User: The target is a methyltransferase family protein from Meridianimarinicoccus roseus.

Target sequence: MNTISAAAPGKPVDSQYHVNIRHDVLHLVDKNPGRVLDVGGGAGATAAYLKAEHGASYAAVADAVALPPIPEIDLYRIGDLEDEAMWASISEDAGPFDTILCLDVLEHLVDPWQAVRRCCDLLSPGGTLIVSVPNARYHKLTFPLFFKGRFTLQDSGILDRTHLRWFVRETAIDLVSQPGLDLESFEGGWYLNRARGIEKLAKAGIAPGFLFLNYFAKCRKVAAAG

Starting minibinder: GPPLYNEDGNLMTPAQRARYERMEHVRRLRREARRLGLGEFLRPIILHLEIMVAATSDDEPDEEFEADIDEYLDDLERYLEAAA

Backbone model:
Amino acid sequence: MNTISAAAPGKPVDSQYHVNIRHDVLHLVDKNPGRVLDVGGGAGATAAYLKAEHGASYAAVADAVALPPIPEIDLYRIGDLEDEAMWASISEDAGPFDTILCLDVLEHLVDPWQAVRRCCDLLSPGGTLIVSVPNARYHKLTFPLFFKGRFTLQDSGILDRTHLRWFVRETAIDLVSQPGLDLESFEGGWYLNRARGIEKLAKAGIAPGFLFLNYFAKCRKVAAAG
Amino acid sequence: GPPLYNEDGNLMTPAQRARYERMEHVRRLRREARRLGLGEFLRPIILHLEIMVAATSDDEPDEEFEADIDEYLDDLERYLEAAA
């Protein structure tokens, strides 16, 4: 079951869906995102933003749950992301895509590896897949477990009871290492206030994996030889 | 004692003093871990705590983040006391 992350306080009325925009991944999106598919994107706030403000030419959303639509979204496909027929209908009606987002959705699937392969199939040559998955090594999970033996499932966050798959750095890389996809960048995500020096340490690979809430992977579909 | 002035030449603020004191706490726990032969085992956890303390904000404190730091320092201290 895919749900939109809890919204931060937003601006006045006309900006409510803007609080659900995944600004933390926008630096990974190509300058010209082309046709965009947001897998598990809920109402589609991020895809809508890419169309309205980032130059996307087409925006589609695939999700298990129907939410109030956003005008910038050209297509909503509501159904089970484990169902091949749903993916086939997306391909027939809207594919291929130049940018696909899979943000905090794959951990809810029984077979996230198949979902990544299906995303690759929907990409144009040279298109990109951007993935975000939670980091099971995150300190709010691992430290209570290690020090106190506590592993209390919740309704949201890293210990969300609806998570079916768990990833750390290496297995998140393995998840996106599918035939036809080249890993272009991989980074940890964190939500702390700006901190002295820690971004530099993270880029150097020195920071331990307990800090990152999630990992972001940018993958590129192998282009046909010229 | 903690330095009276920060690296910019100004009086140390309450936030800067708290960071200094937390860092001294981590350093004490690192020394204790090493004394007990647990230095290599606990290195990733101790490094993480050093990084969390260094990441505390002078201007925009994050109370949940700082509470996590303090809880983890207490947890590590209790862990080392039990291992002693």

All structures and binding effects here are computed, with none tested by experiment.

Binder Ile45 rests against target Phe143, Phe146, Phe147 and Phe210, and binder Tyr79 against Phe146 and Phe147. Is predicted binding tighter or looser after I45V+Y79F?

Expert: Looser. Phe79 keeps the tyrosine's partners, but Val45 loses target Phe146 and Phe210. The shorter side chain probably covers this aromatic patch less well, though neither mutation is isolated.

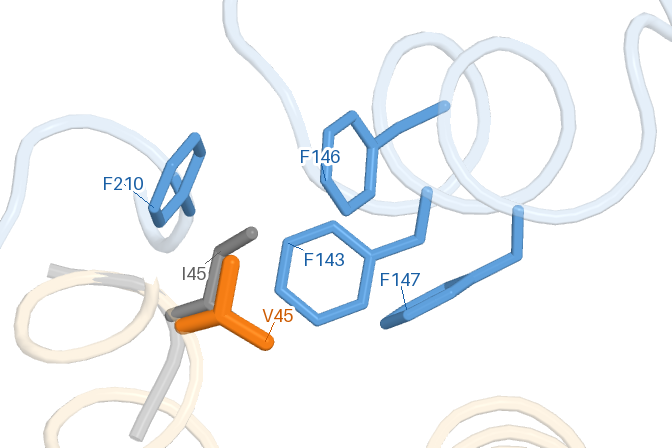
I45V beside target Phe143, Phe146, Phe147 and Phe210, with the old side chain gray, the new orange and target residues blue. The close-ups each come from a single predicted structure, whose polar contacts are dashed; the text follows the consensus of the predictions, so the two can differ.

User: Binder Phe65 contacts target Leu192, and Asp68 forms a salt bridge with target Lys140. Does F65Q+D68A leave affinity intact?

Expert: No, predicted affinity drops. Gln65 only grazes Leu192, and Ala68 cannot form the bridge. Either loss could matter.

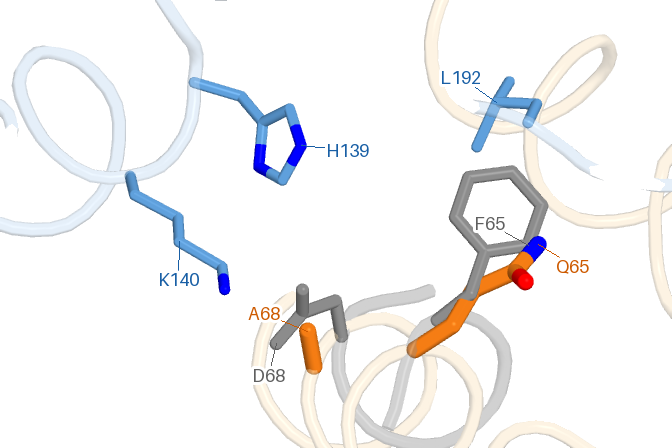
F65Q+D68A near target His139, Lys140 and Leu192.

User: Binder Ala55 brushes target Ala195 and Ile198, while Phe65 meets target Leu192. Does A55I+F65E make a better or worse binder?

Expert: Neither; predicted binding stays comparable, so the starting sequence remains the working design. Ile55 takes over Leu192 and Glu65 pairs with target Arg194, perhaps offsetting the lost ring.

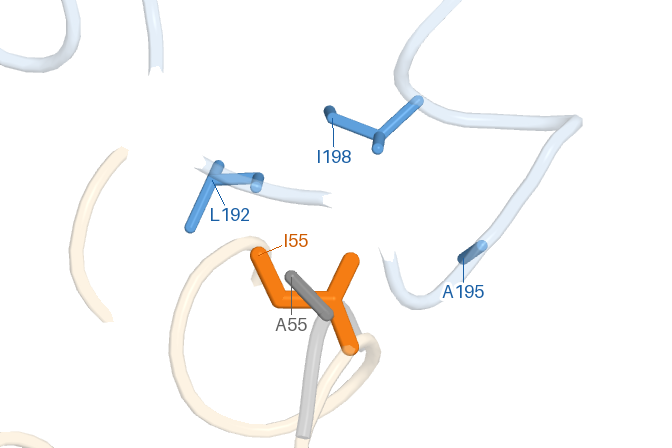
A55I beside target Leu192, Ala195 and Ile198.

User: Binder Glu71 pairs with target Lys148. Tyr72 lies against target His139 and Phe143, hydrogen bonding to the histidine and its backbone. Does E71K+Y72R outperform the working design?

Expert: No, it is predicted to underperform badly. No reliable pose emerges, so the new contacts are unknown. Plausibly, removing the tyrosine and adding positive charges near target lysines both hurt.

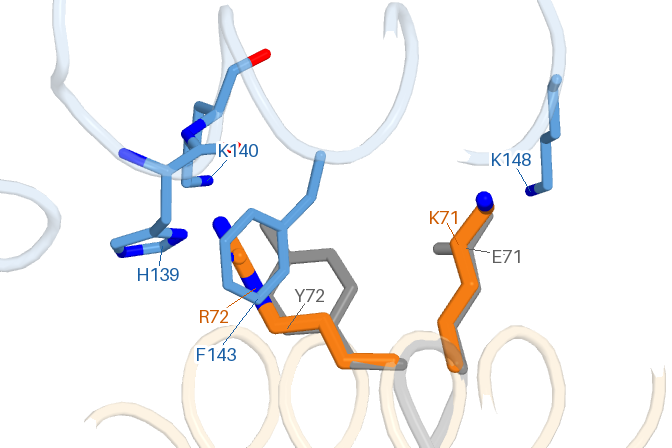
E71K+Y72R laid onto the earlier pose, with target His139, Lys140, Phe143 and Lys148.

User: Binder Phe41 touches target Phe146, while Asp75 touches target Phe147 and bridges to Lys148. Does F41I+D75N weaken or strengthen the association?

Expert: It weakens it, in the predictions. Ile41 finds no lasting contact, and neutral Asn75 keeps Phe147 but loses the bridge. Binder Tyr72 also loses its bond to the target backbone, so several losses may contribute.

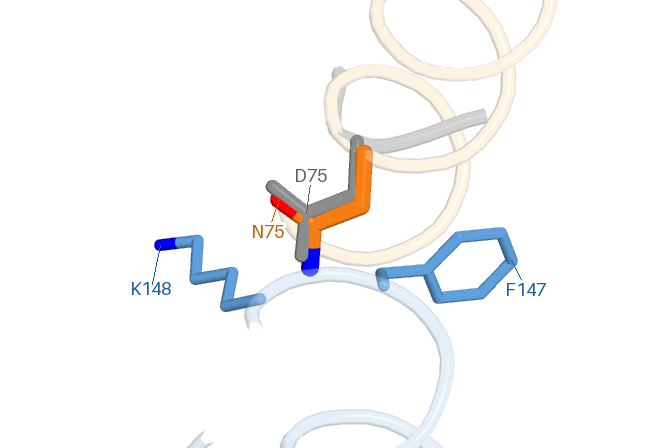
D75N beside target Phe147 and Lys148.

User: Binder Met52 skims target His139, and Tyr79 covers target Phe146 and Phe147. Is M52I+Y79I a help, a hindrance or neither?

Expert: A predicted hindrance. The binder shifts, with Ile52 meeting target His139, Phe143, Phe210 and Leu211. However, binder Ile79 and Phe41 lose Phe146, and Ile45 loses Phe143 and Phe210, which may outweigh the gains.

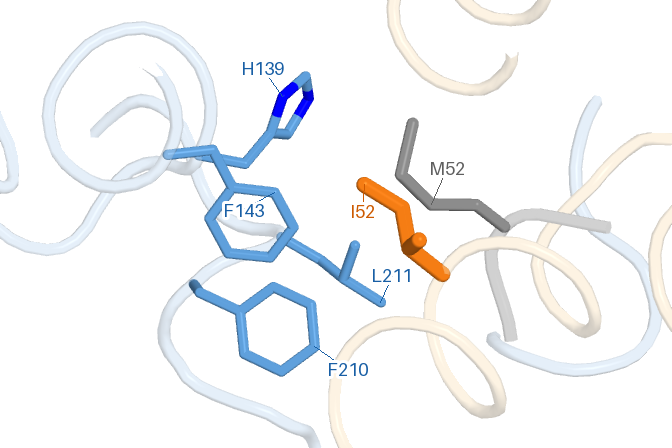
M52I among target His139, Phe143, Phe210 and Leu211.

User: Binder Phe65 leans on target Leu192, whereas Arg78 has no regular partner. Tighter or looser after F65P+R78E?

Expert: Neither, really, by prediction, so the working design stands. Neither new residue holds a target contact, suggesting that the ring at binder position 65 is dispensable.

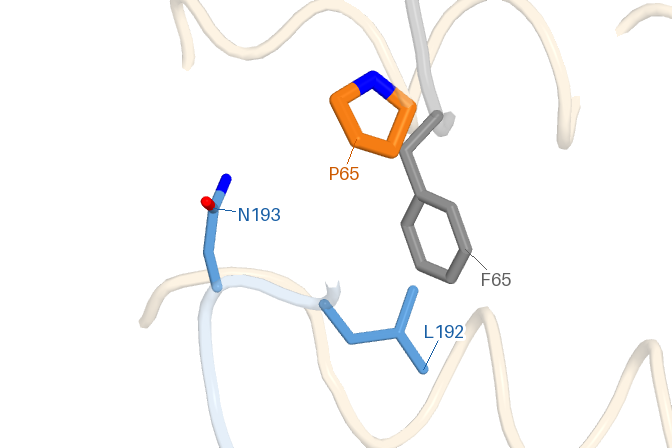
F65P near target Leu192 and Asn193.

User: Binder Leu47 sits against target Pro208, and Leu76 against target Phe147. Does affinity survive L47M+L76D?

Expert: No, predicted affinity falls sharply, and there is no trustworthy pose to inspect. A likely cause is Asp76, since burying a charge against a phenylalanine is costly, but this pair cannot separate the mutations.

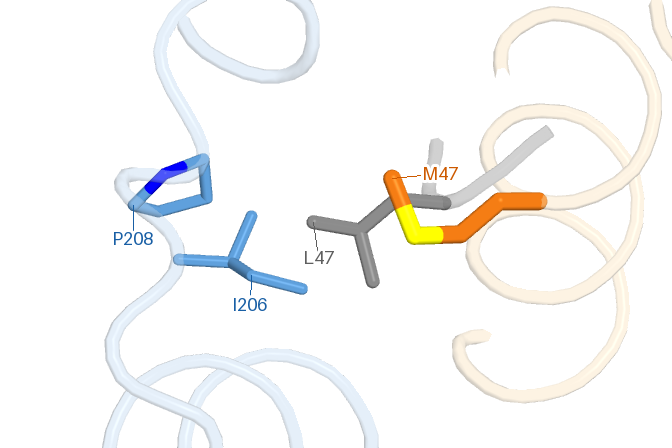
L47M near target Ile206 and Pro208.

User: Binder Arg19, in the first helix, lies near the like-charged target Arg196. Ile51, in the second, contacts target Ile198, Ala207 and Pro208. Is R19M+I51K a better or worse binder?

Expert: A far worse one, as modelled. The pose moves, Met19 has no stable partner, and Lys51 meets target Ile206 instead. Putting charge into a hydrophobic site probably outweighs any relief from repulsion.

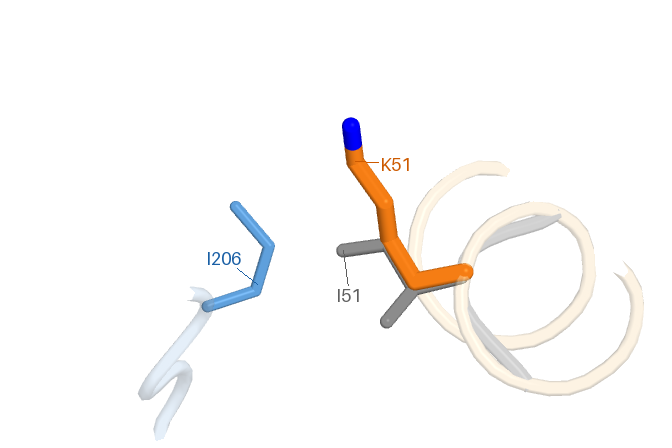
I51K beside target Ile206, with the old binder laid onto the new pose.

User: Binder Thr56, in a loop, makes no consistent contact, and Phe65 touches target Leu192. Does T56L+F65Q outperform the working design?

Expert: Yes, it is predicted to, and it becomes the working design. Leu56 makes a backbone hydrogen bond to target Arg196, while Gln65 hardly reaches Leu192. The loop bond may explain the gain, although T56L is not tested alone.

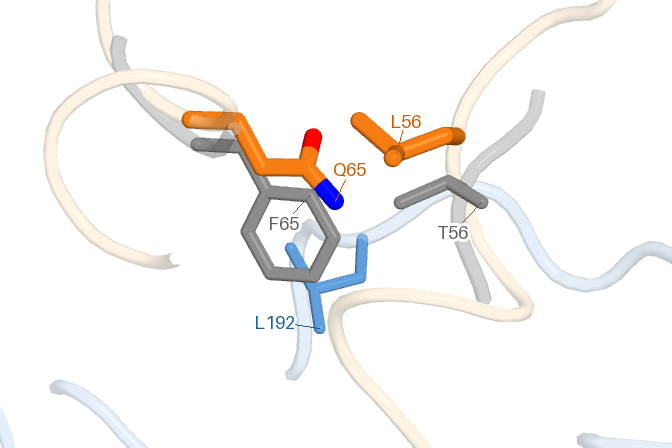
T56L+F65Q with target Leu192.

User: Binder Ser57 lightly touches target Asn193 and Arg196, while Tyr79 rests on target Phe146 and Phe147. Does S57P+Y79P weaken or strengthen the association?

Expert: It weakens the computed association. Pro57 only brushes Asn193, and Pro79 loses both phenylalanines. Besides removing aromatic packing, proline may disturb the third helix.

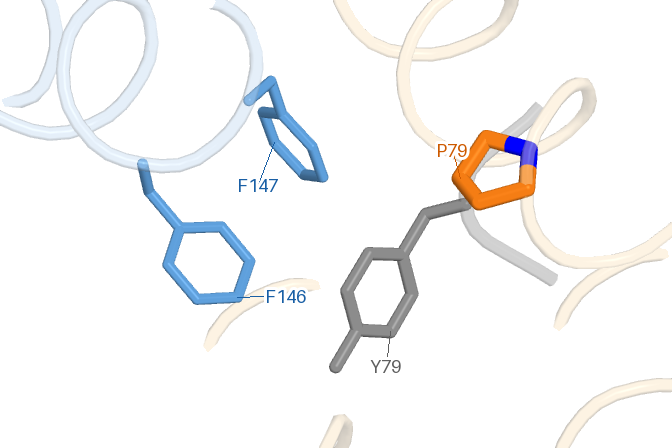
Y79P beside target Phe146 and Phe147.

User: Binder Ile51 now contacts target Leu201, Ala207 and Pro208, and Gln65 grazes target Leu192. What is the verdict on I51W+Q65L: help, hindrance or neither?

Expert: A large hindrance to predicted binding. Trp51 keeps those partners and adds target Ile198, Ala202, Ile206 and Leu211, while Leu65 settles against Leu192. These contacts do not explain the drop; tryptophan may be too bulky to fit comfortably.

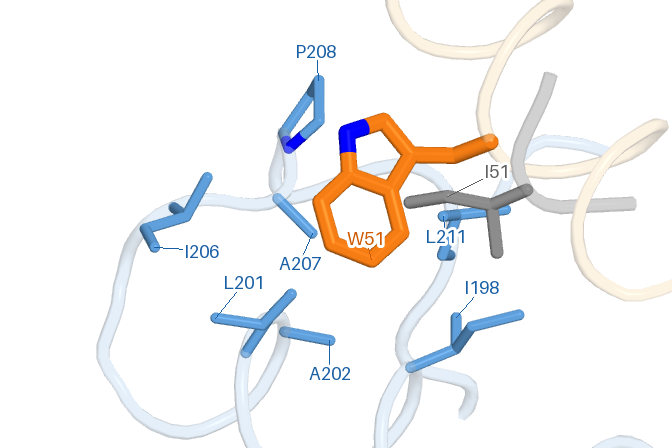
I51W among target Ile198, Leu201, Ile206, Pro208 and Leu211.

User: Binder His48 meets target His139, Phe143, Phe210 and Leu211, and Ser57 skims target Asn193 and Arg196. Tighter or looser after H48T+S57D?

Expert: Tighter, by prediction, and both mutations join the working design. Thr48 keeps all those partners but His139, and binder Ile51 and Met52 now reach target Leu211. Asp57 still only skims its neighbors. The smaller threonine may let the helix sit closer, or the aspartate may favor the nearby arginine's charge.

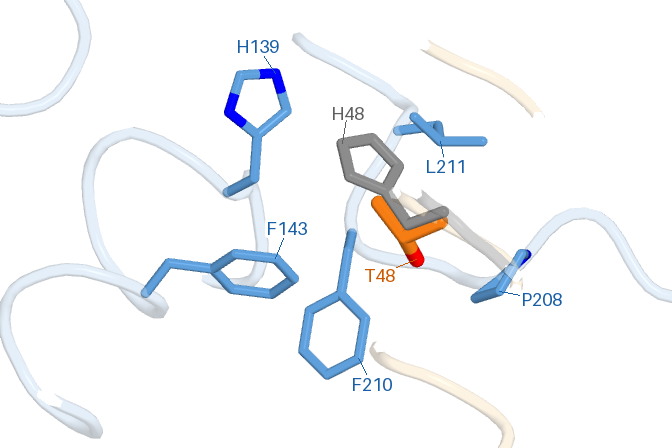
H48T among target His139, Phe143, Pro208, Phe210 and Leu211.

User: Binder Ile45 now touches target Phe143, Phe146 and Phe147, and Asp68 pairs with target Lys140. Does I45S+D68S preserve affinity?

Expert: No, expected affinity drops steeply. Both serines make only glancing contact, so hydrophobic packing and a salt bridge disappear together. This fits the earlier variants that shorten these side chains.

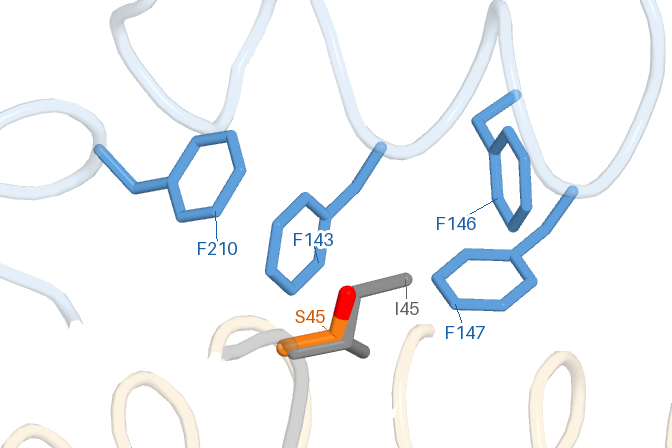
I45S beside target Phe143, Phe146, Phe147 and Phe210.

User: With binder Leu47 on target Pro208 and Asp68 bridging to target Lys140, does L47M+D68E give a better or worse binder?

Expert: Neither; modelled binding is comparable, and the working design stays. Met47 contacts target Ile206 and Pro208. Glu68 keeps the bridge, though binder Glu64 loses its own to Lys140. Both mutations conserve the original chemistry, and the tolerance of methionine points toward Asp76 as the problem in L47M+L76D.

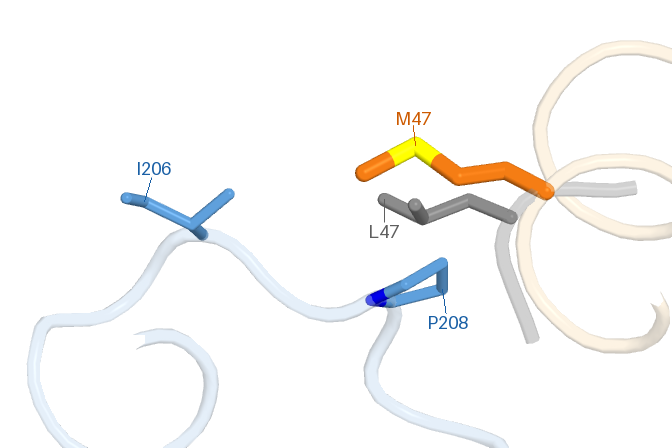
L47M beside target Ile206 and Pro208.

User: Binder Leu47 contacts target Pro208, and Thr48 contacts target Phe143, Phe210 and Leu211. Does L47E+T48H outperform the working design?

Expert: No, it is predicted to underperform by a wide margin. Glu47 holds no contact. His48 regains target His139, but binder Ile51 and Met52 lose Leu211. Charge probably suits the nonpolar Pro208 site poorly, and restoring histidine may add to the cost.

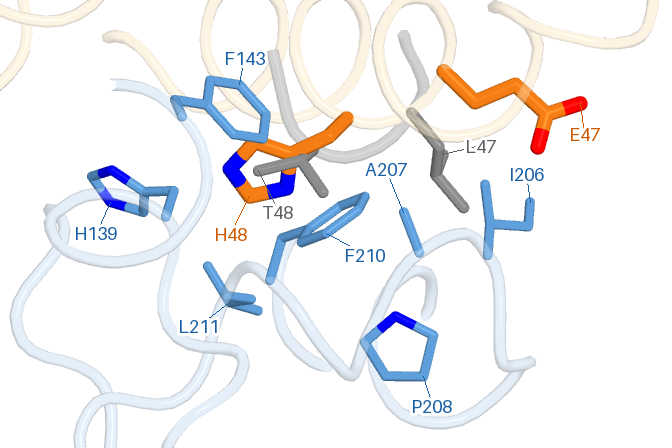
L47E+T48H with target His139, Phe143, Pro208, Phe210 and Leu211.

User: Which design is best overall?

Expert: The one carrying H48T+T56L+S57D+F65Q, which has a confidently modelled interface and is predicted to bind far better than the start.

Final sequence: GPPLYNEDGNLMTPAQRARYERMEHVRRLRREARRLGLGEFLRPIILTLEIMVAALDDDEPDEEQEADIDEYLDDLERYLEAAA

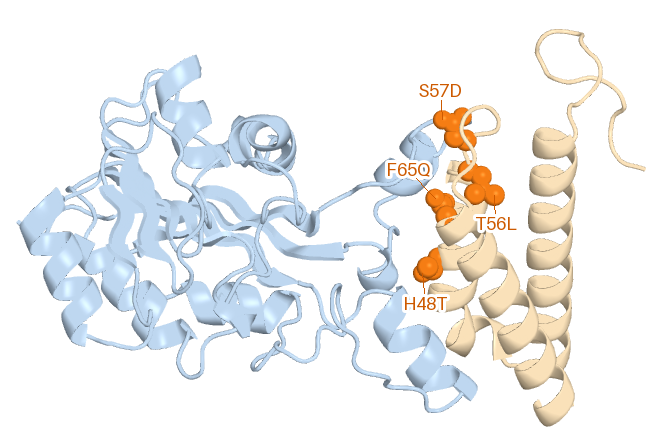
The final complex, with the target pale blue, the binder pale orange and the mutated side chains as orange spheres.

User: What does this target want from a binder?

Expert: The predictions favor hydrophobic cover for target Phe143, Phe146 and Phe147, supplied by binder Phe41, Ile45, Tyr72, Leu76 and Tyr79, with Tyr72 also hydrogen bonding to target His139. They favor medium-sized nonpolar side chains at binder positions 47 and 51, near target Pro208 and Leu211, with a compact threonine at 48.

Around that core, they favor acidic groups: binder Glu64 and Asp68 for target Lys140, and binder Glu71 and Asp75 for target Lys148. Target Arg196 takes backbone hydrogen bonds from binder Ala54 and Leu56 and a salt bridge from Asp58. Binder position 65 appears permissive.

Because the mutations come in pairs, individual preferences are inferred. On the binder, the predictions argue against shrinking Ile45, placing charge at 47, 51 or 76, tryptophan at 51, losing the rings at 72 or 79, and neutralizing or reversing the acids that face the target's lysines.